# Mutational analysis of an antibody Fv designed against YugN

The target was YugN, an uncharacterized protein from Bacillus subtilis. The site was a largely helical surface combining hydrophobic and acidic side chains.

Target sequence: MIPIPSAIDGQSFLLQELEQVMKPLGYVINGGWEYDHGYFDYKIDDRDGYLFLRIPVNAVQGSLDERGAAVRIGTPFMLRQVFQADVDDHAEGGPFQSLFNQFSEPERRDAEIDPAFLDIGASLVKELEDVLLH

Starting Fv: VH: EVQLVQSGAEVKKPGESLKISCKGSGYDFTSQWMGWVRQMPGKGLEWMGLIRTITSQKEYSPSFQGQVTISADKSITTAYLQWSSLKASDTAMYYCARIIYSKGITLDSWGQGTLVTVSS VL: DIVMTQTPLSSPVTLGQPASISCRSSQSLVYLNSKNSLSWLQQRPGQPPRLLIYEASKLASGVPDRFSGSGAGTDFTLKISRVEAEDVGVYYCMQGLEEPYTFGGGTKVEIK

Every gain, loss and neutral effect described here, like every structure, was computed rather than measured. Numbering is sequential along each chain; binder residues are labelled VH or VL, and unlabelled residues belong to YugN.

Initially, VH Trp33 and VH Arg52 both engaged Leu25 and Glu127, while VH Gln57 hydrogen-bonded to Tyr42. CDR-H3 lay against Glu127, Asp130 and Val131, and VL Leu32 against Phe13 and Leu132.

## CDR-L1 and CDR-H3

Round 1 put phenylalanine in place of VL Leu32, glutamine in place of VL Asn33 and arginine in place of VL Leu59. The modelled variant looked like a better binder than the starting design. The phenylalanine kept the leucine's contacts and added Glu17 and Val21, suggesting fuller coverage of this largely hydrophobic patch. VL Gln33 only grazed the target and VL Arg59 made no lasting contact. All three were carried forward, their contributions unresolved.

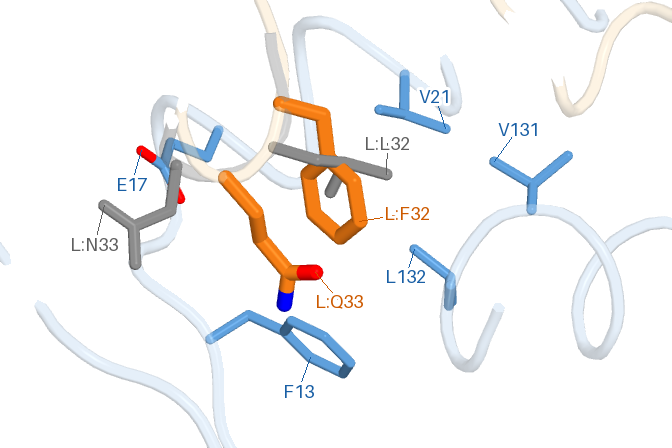
Phenylalanine and glutamine (orange) in place of VL Leu32 and VL Asn33 (gray), with target Phe13, Glu17, Val21 and Leu132 (blue). In every panel, a dashed line is a polar contact in that particular model; the text goes by what most predictions agree on, which may be fewer bonds.

Round 2 put valine in place of VH Tyr101, tyrosine in place of VH Ser102 and isoleucine in place of VL Phe32. Predicted binding was about flat against the best design so far, which was retained. The new tyrosine reached His134, but the isoleucine gave up Glu17 and Leu132, and VH Arg52 lost its salt bridge to Glu127. Gains and losses may have cancelled.

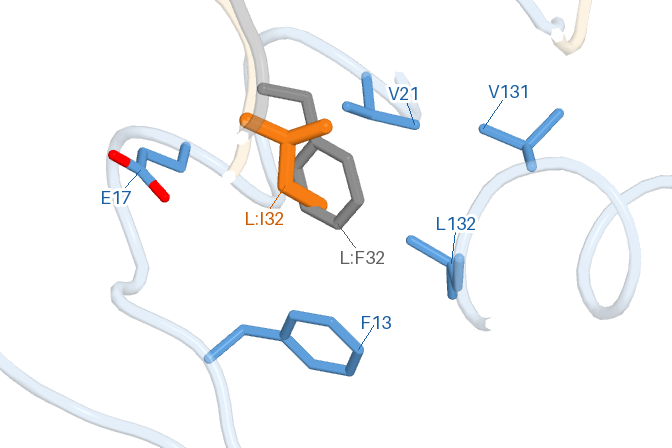
Isoleucine in place of VL Phe32, with Phe13, Glu17, Val21 and Leu132.

## The heavy-chain loops around Leu25 and Glu127

In round 3, with tryptophan in place of both VH Arg52 and VH Ser102 and phenylalanine in place of VH Tyr101, computed binding was greatly reduced. The Fv could not be placed reliably, leaving its contacts unknown. The new side chains could reproduce neither the arginine's salt bridge nor the tyrosine's hydrogen bond to the Val21 backbone, and added bulk may also have interfered.

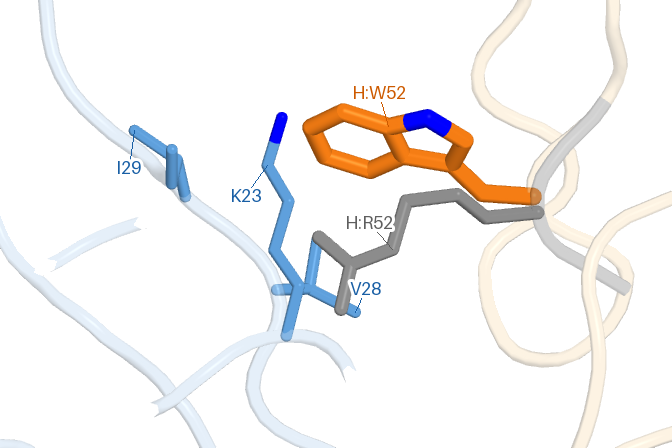
Tryptophan in place of VH Arg52, with the earlier binder superposed on the new pose near Lys23, Val28 and Ile29.

Round 4 put asparagine in place of VH Arg52 and lysine in place of VH Gln57. The prediction was a loss in binding. Both new residues met Tyr42, and the lysine hydrogen-bonded to the Lys43 backbone. These contacts apparently did not compensate for the arginine's salt bridge and its hydrogen bond to the Leu25 backbone.

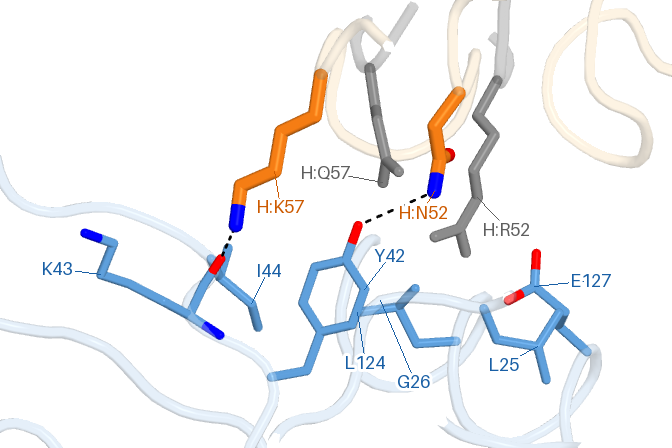
Asparagine and lysine in place of VH Arg52 and VH Gln57, with Leu25, Tyr42, Lys43 and Glu127.

Round 5 combined tyrosine in place of VH Ser102 with valine in place of VL Gln33. All told, the variant was predicted to bind more weakly. The tyrosine again reached His134, but neighbouring VH Tyr101 exchanged Val21 and Leu25 for Glu127 and Asp130, and the valine brushed only Glu17. The rearranged CDR-H3 contacts may have cost more than His134 supplied.

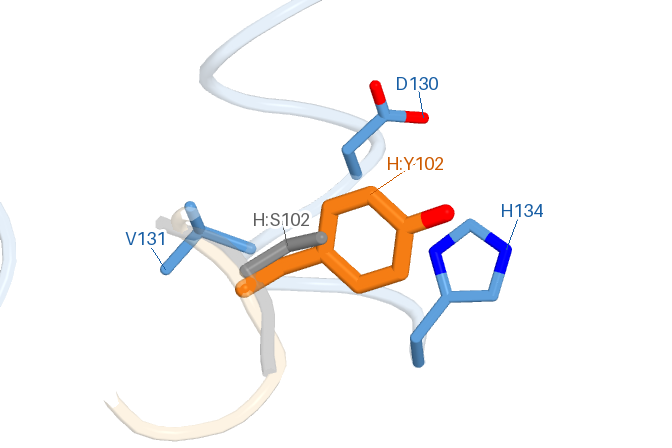
Tyrosine in place of VH Ser102, with Asp130, Val131 and His134.

In round 6, tryptophan in place of VH Arg52 and isoleucine in place of VH Ser102 seemed to leave modelled affinity far lower. No dependable binding geometry emerged. The tryptophan shared with round 3 cast suspicion on the loss of the arginine, although neither round tested it alone.

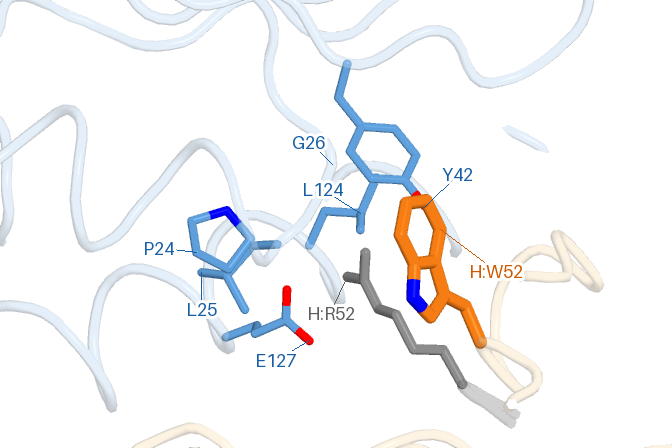
Tryptophan in place of VH Arg52, with Leu25, Tyr42, Leu124 and Glu127.

Round 7 put asparagine in place of VH Ser56 and isoleucine in place of VH Lys58. In the prediction, the variant looked neither better nor worse than the best design so far. Neither position held a persistent target contact before or after, and extra packing by other residues brought no evident benefit. The round 1 design remained the parent.

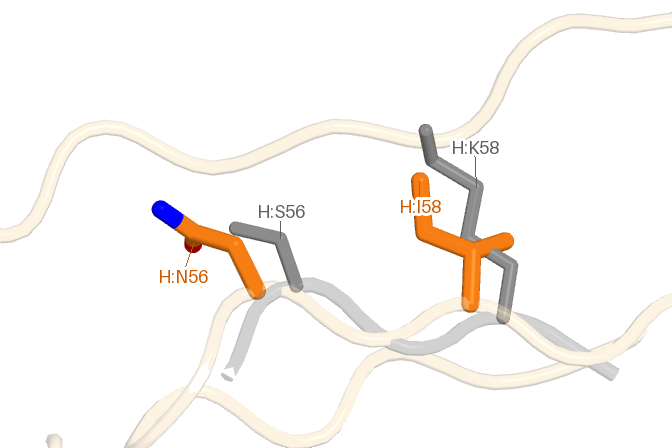
Asparagine and isoleucine in place of VH Ser56 and VH Lys58, with no target residue near enough to draw.

Round 8 put phenylalanine in place of VH Trp33 and methionine in place of VH Tyr101. Predicted binding went up, and both were kept. Hydrogen bonds to Glu127 and the Val21 backbone disappeared, but both residues still covered Leu25, and the methionine met Pro24 instead of Val131. VH Arg52 gained Tyr42 and Leu124. The smaller, nonpolar pair may have suited this hydrophobic surface while giving the arginine room to settle.

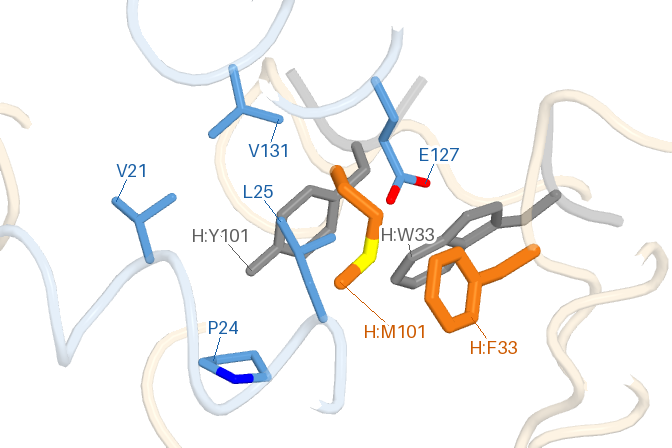
Phenylalanine and methionine in place of VH Trp33 and VH Tyr101, with Pro24, Leu25 and Glu127.

## Tyr42 and the adjoining surface

In round 9, with phenylalanine in place of VH Thr55 and isoleucine in place of VL Phe32, expected binding was sharply reduced. The complex was too uncertain to interpret. The threonine had hydrogen-bonded to Tyr42, which a phenylalanine side chain cannot do. Since the isoleucine had appeared in the neutral round 2, the VH mutation seemed the likelier cause.

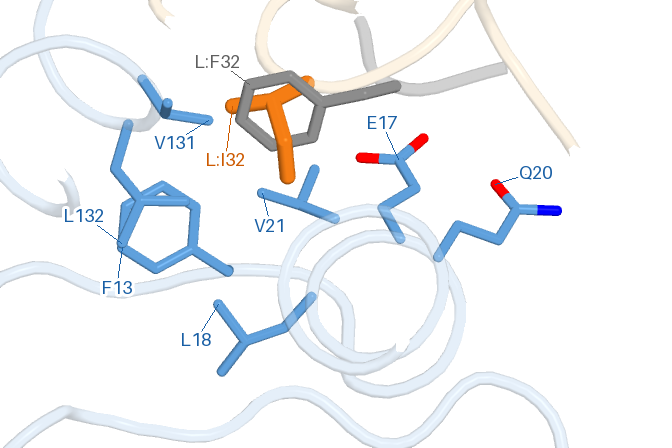
Isoleucine in place of VL Phe32, with Phe13, Glu17, Gln20, Val21 and Leu132.

Round 10 put tyrosine in place of both VH Phe33 and VH Gln57. The computed result was a large loss in binding. The Fv had no well-defined placement, so contacts offered no explanation. The glutamine had rested against Tyr42 and hydrogen-bonded to it, and a rigid ring may not have fitted there.

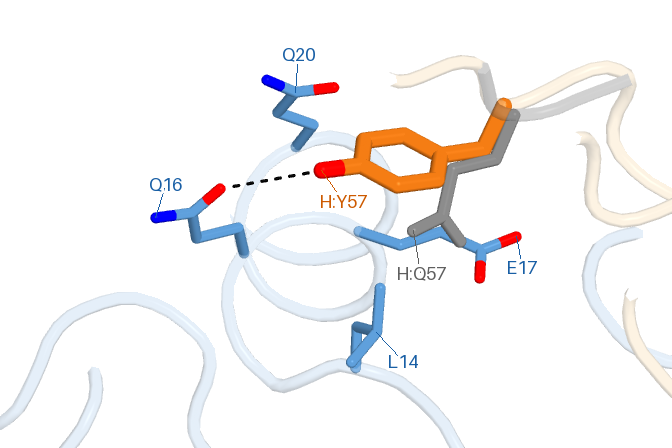
Tyrosine in place of VH Gln57, with the earlier binder superposed on the new pose near Leu14, Gln16, Glu17 and Gln20.

Round 11 paired valine in place of VH Thr55 with leucine in place of VL Val30. Overall, the variant was predicted to bind far more weakly. Valine, shaped like threonine but lacking its hydroxyl, stayed against Tyr42 without the hydrogen bond, and VH Gln57 lost its packing there. The VL residue skimmed Gln20 in either form. Together with round 9, this suggested that the hydroxyl mattered.

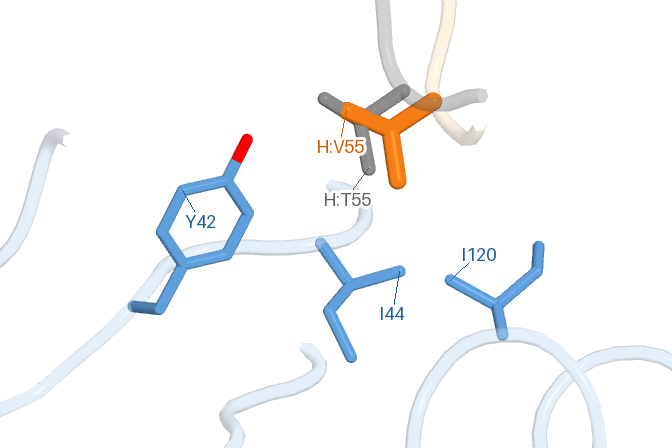
Valine in place of VH Thr55, with Tyr42, Ile44 and Ile120.

In round 12, tyrosine in place of VH Met101 and alanine in place of VL Glu99 appeared to leave computed affinity lower. The tyrosine recovered Val131 and its bond to the Val21 backbone but gave up Pro24, while VH Arg52 lost Tyr42 and Leu124. Because VL position 99 made no stable contact, the result pointed to a preference for the methionine, without proving it.

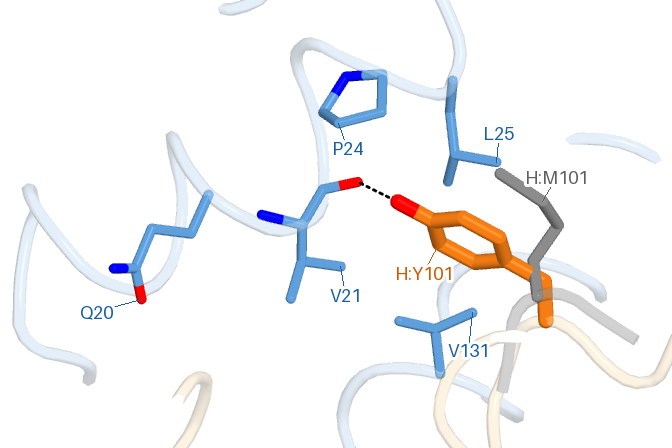
Tyrosine in place of VH Met101, with Val21, Pro24, Leu25 and Val131.

Round 13 put tyrosine in place of VH Phe33, threonine in place of VH Gln57 and methionine in place of VL Gln33. The modelled variant looked like a worse binder than the best design so far. The tyrosine exchanged packing against Leu25 for hydrogen bonds to its backbone and to Glu127. The threonine bonded to Tyr42 without the glutamine's packing, and the methionine remained peripheral. Added hydrogen bonds apparently did not repay the lost packing.

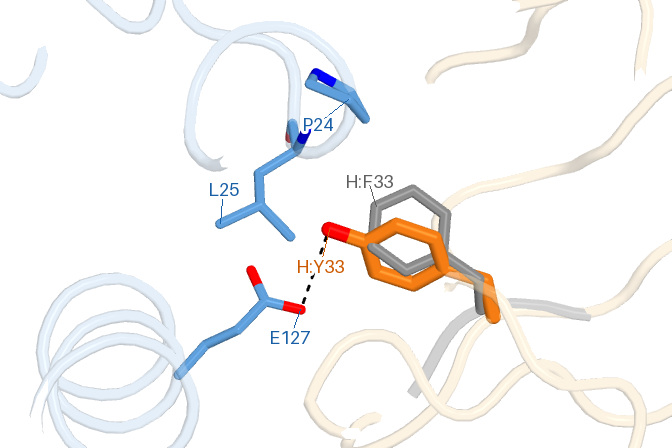
Tyrosine in place of VH Phe33, with Pro24, Leu25 and Glu127.

## The helix from Ile120 to Leu132

Round 14 put tryptophan in place of VH Phe33, leucine in place of VH Ile54 and lysine in place of VH Ser102. Predicted binding was probably down, and the round 8 design stood. The tryptophan regained its bond to Glu127, and the leucine extended beyond Ile120 to Ser123 and Leu124. However, the lysine lacked the serine's contact with Val131, and VH Arg52 lost Tyr42 and Leu124. These opposing changes left the cause unclear.

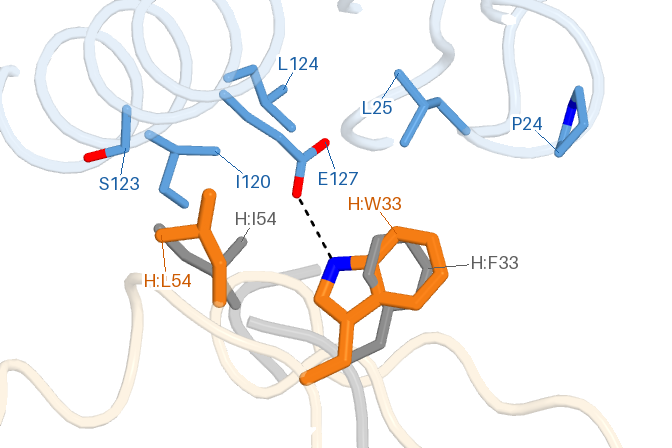
Tryptophan and leucine in place of VH Phe33 and VH Ile54, with Leu25, Ile120, Leu124 and Glu127.

In round 15, with leucine in place of both VH Met34 and VH Ile54, computed binding improved, and both were carried forward. VH Leu54 kept Ile120 and added Leu124, perhaps because branching farther from the backbone helped it span both hydrophobic side chains. VH position 34 had no regular target contact in either form, though an indirect contribution remained possible. In round 14, the accompanying mutations may have masked a benefit from VH Leu54.

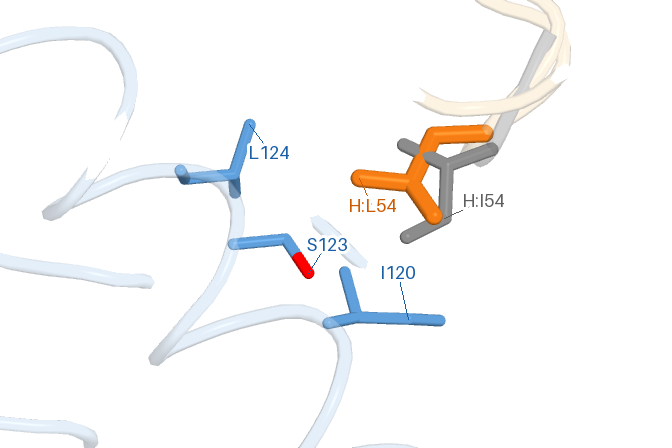
Leucine in place of VH Ile54, with Ile120, Ser123 and Leu124.

Round 16 put histidine in place of VH Phe33 and leucine in place of VL Phe32. The predicted effect on binding was a loss. The histidine traded Leu25 for a hydrogen bond to Glu127, and VH Arg52 again left Tyr42 and Leu124. The leucine kept Phe13 and Val21 but lost Glu17, Leu132 and a hydrogen bond from its own backbone to Gln20. Reduced hydrophobic coverage at either position could have been responsible.

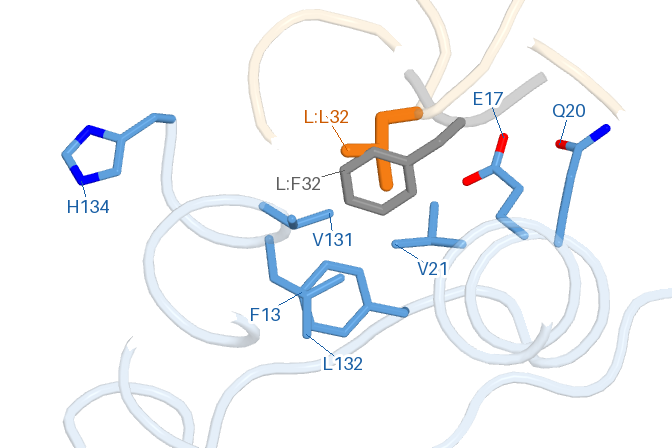
Leucine in place of VL Phe32, with Phe13, Glu17, Gln20, Val21 and Leu132.

## CDR-H2 and the margin of CDR-L1

Round 17 combined proline in place of VH Thr53 with leucine in place of VL Val30. On balance, the variant was predicted to bind slightly more strongly, and both were kept. Contacts did not explain this: VH position 53 still had no consistent partner, and VL position 30 only grazed Gln20. Proline may have stiffened CDR-H2. Tolerance of the leucine also reinforced the suspicion that VH Val55 had caused the loss in round 11.

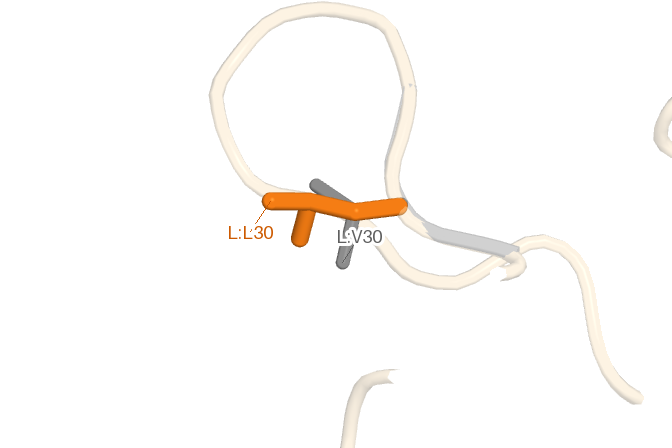
Leucine in place of VL Val30, with no target residue near enough to draw.

In round 18, isoleucine in place of VH Arg52 and lysine in place of VL Gln33 seemed to leave predicted affinity far lower. No credible bound arrangement was obtained. The glutamine had been marginal, whereas the arginine had linked Leu25, Tyr42, Leu124 and Glu127, a network that a short, nonpolar side chain was unlikely to sustain.

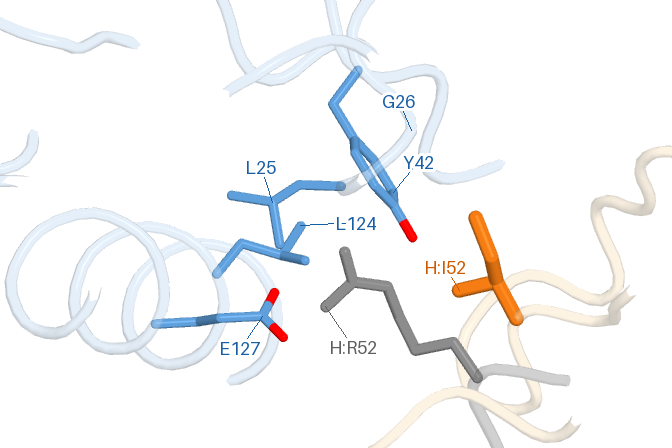
Isoleucine in place of VH Arg52, with Leu25, Tyr42, Leu124 and Glu127.

## The interface as a whole

The best design overall came from round 17. Its interface was modelled with confidence, and it was predicted to bind far better than the starting Fv. Its retained mutations were VH Phe33, VH Leu34, VH Pro53, VH Leu54, VH Met101, VL Leu30, VL Phe32, VL Gln33 and VL Arg59.

Final Fv: VH: EVQLVQSGAEVKKPGESLKISCKGSGYDFTSQFLGWVRQMPGKGLEWMGLIRPLTSQKEYSPSFQGQVTISADKSITTAYLQWSSLKASDTAMYYCARIIMSKGITLDSWGQGTLVTVSS VL: DIVMTQTPLSSPVTLGQPASISCRSSQSLLYFQSKNSLSWLQQRPGQPPRLLIYEASKRASGVPDRFSGSGAGTDFTLKISRVEAEDVGVYYCMQGLEEPYTFGGGTKVEIK

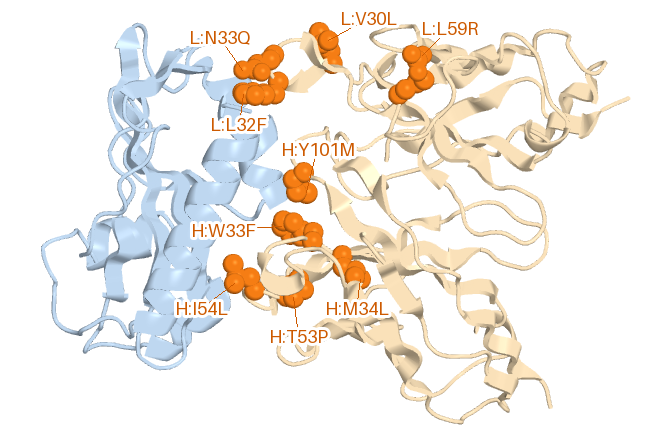
The final complex, with YugN in pale blue, the Fv in pale orange and side chains differing from the start as orange spheres.

The predictions favored a polar network in CDR-H2. VH Arg52 supplied the length and charge to reach both the Leu25 backbone and Glu127, while VH Thr55 and VH Gln57 combined hydrogen bonding with packing at Tyr42. Every variant that altered one of these three fared worse, although each also carried other mutations.

Around this network, the predictions favored nonpolar side chains of suitable shape: VH Phe33 against Leu25, flexible VH Met101 across Pro24 and Leu25, VH Leu54 across Ile120 and Leu124, and aromatic VL Phe32 over Phe13, Val21 and Leu132. No variant that enlarged VH Ser102 came out ahead. The changes to avoid, on this computed evidence, were replacing VH Arg52, removing the hydroxyl of VH Thr55, putting bulky rings beside Tyr42, and adding hydrogen bonds at VH positions 33 or 101 at the expense of the surrounding packing.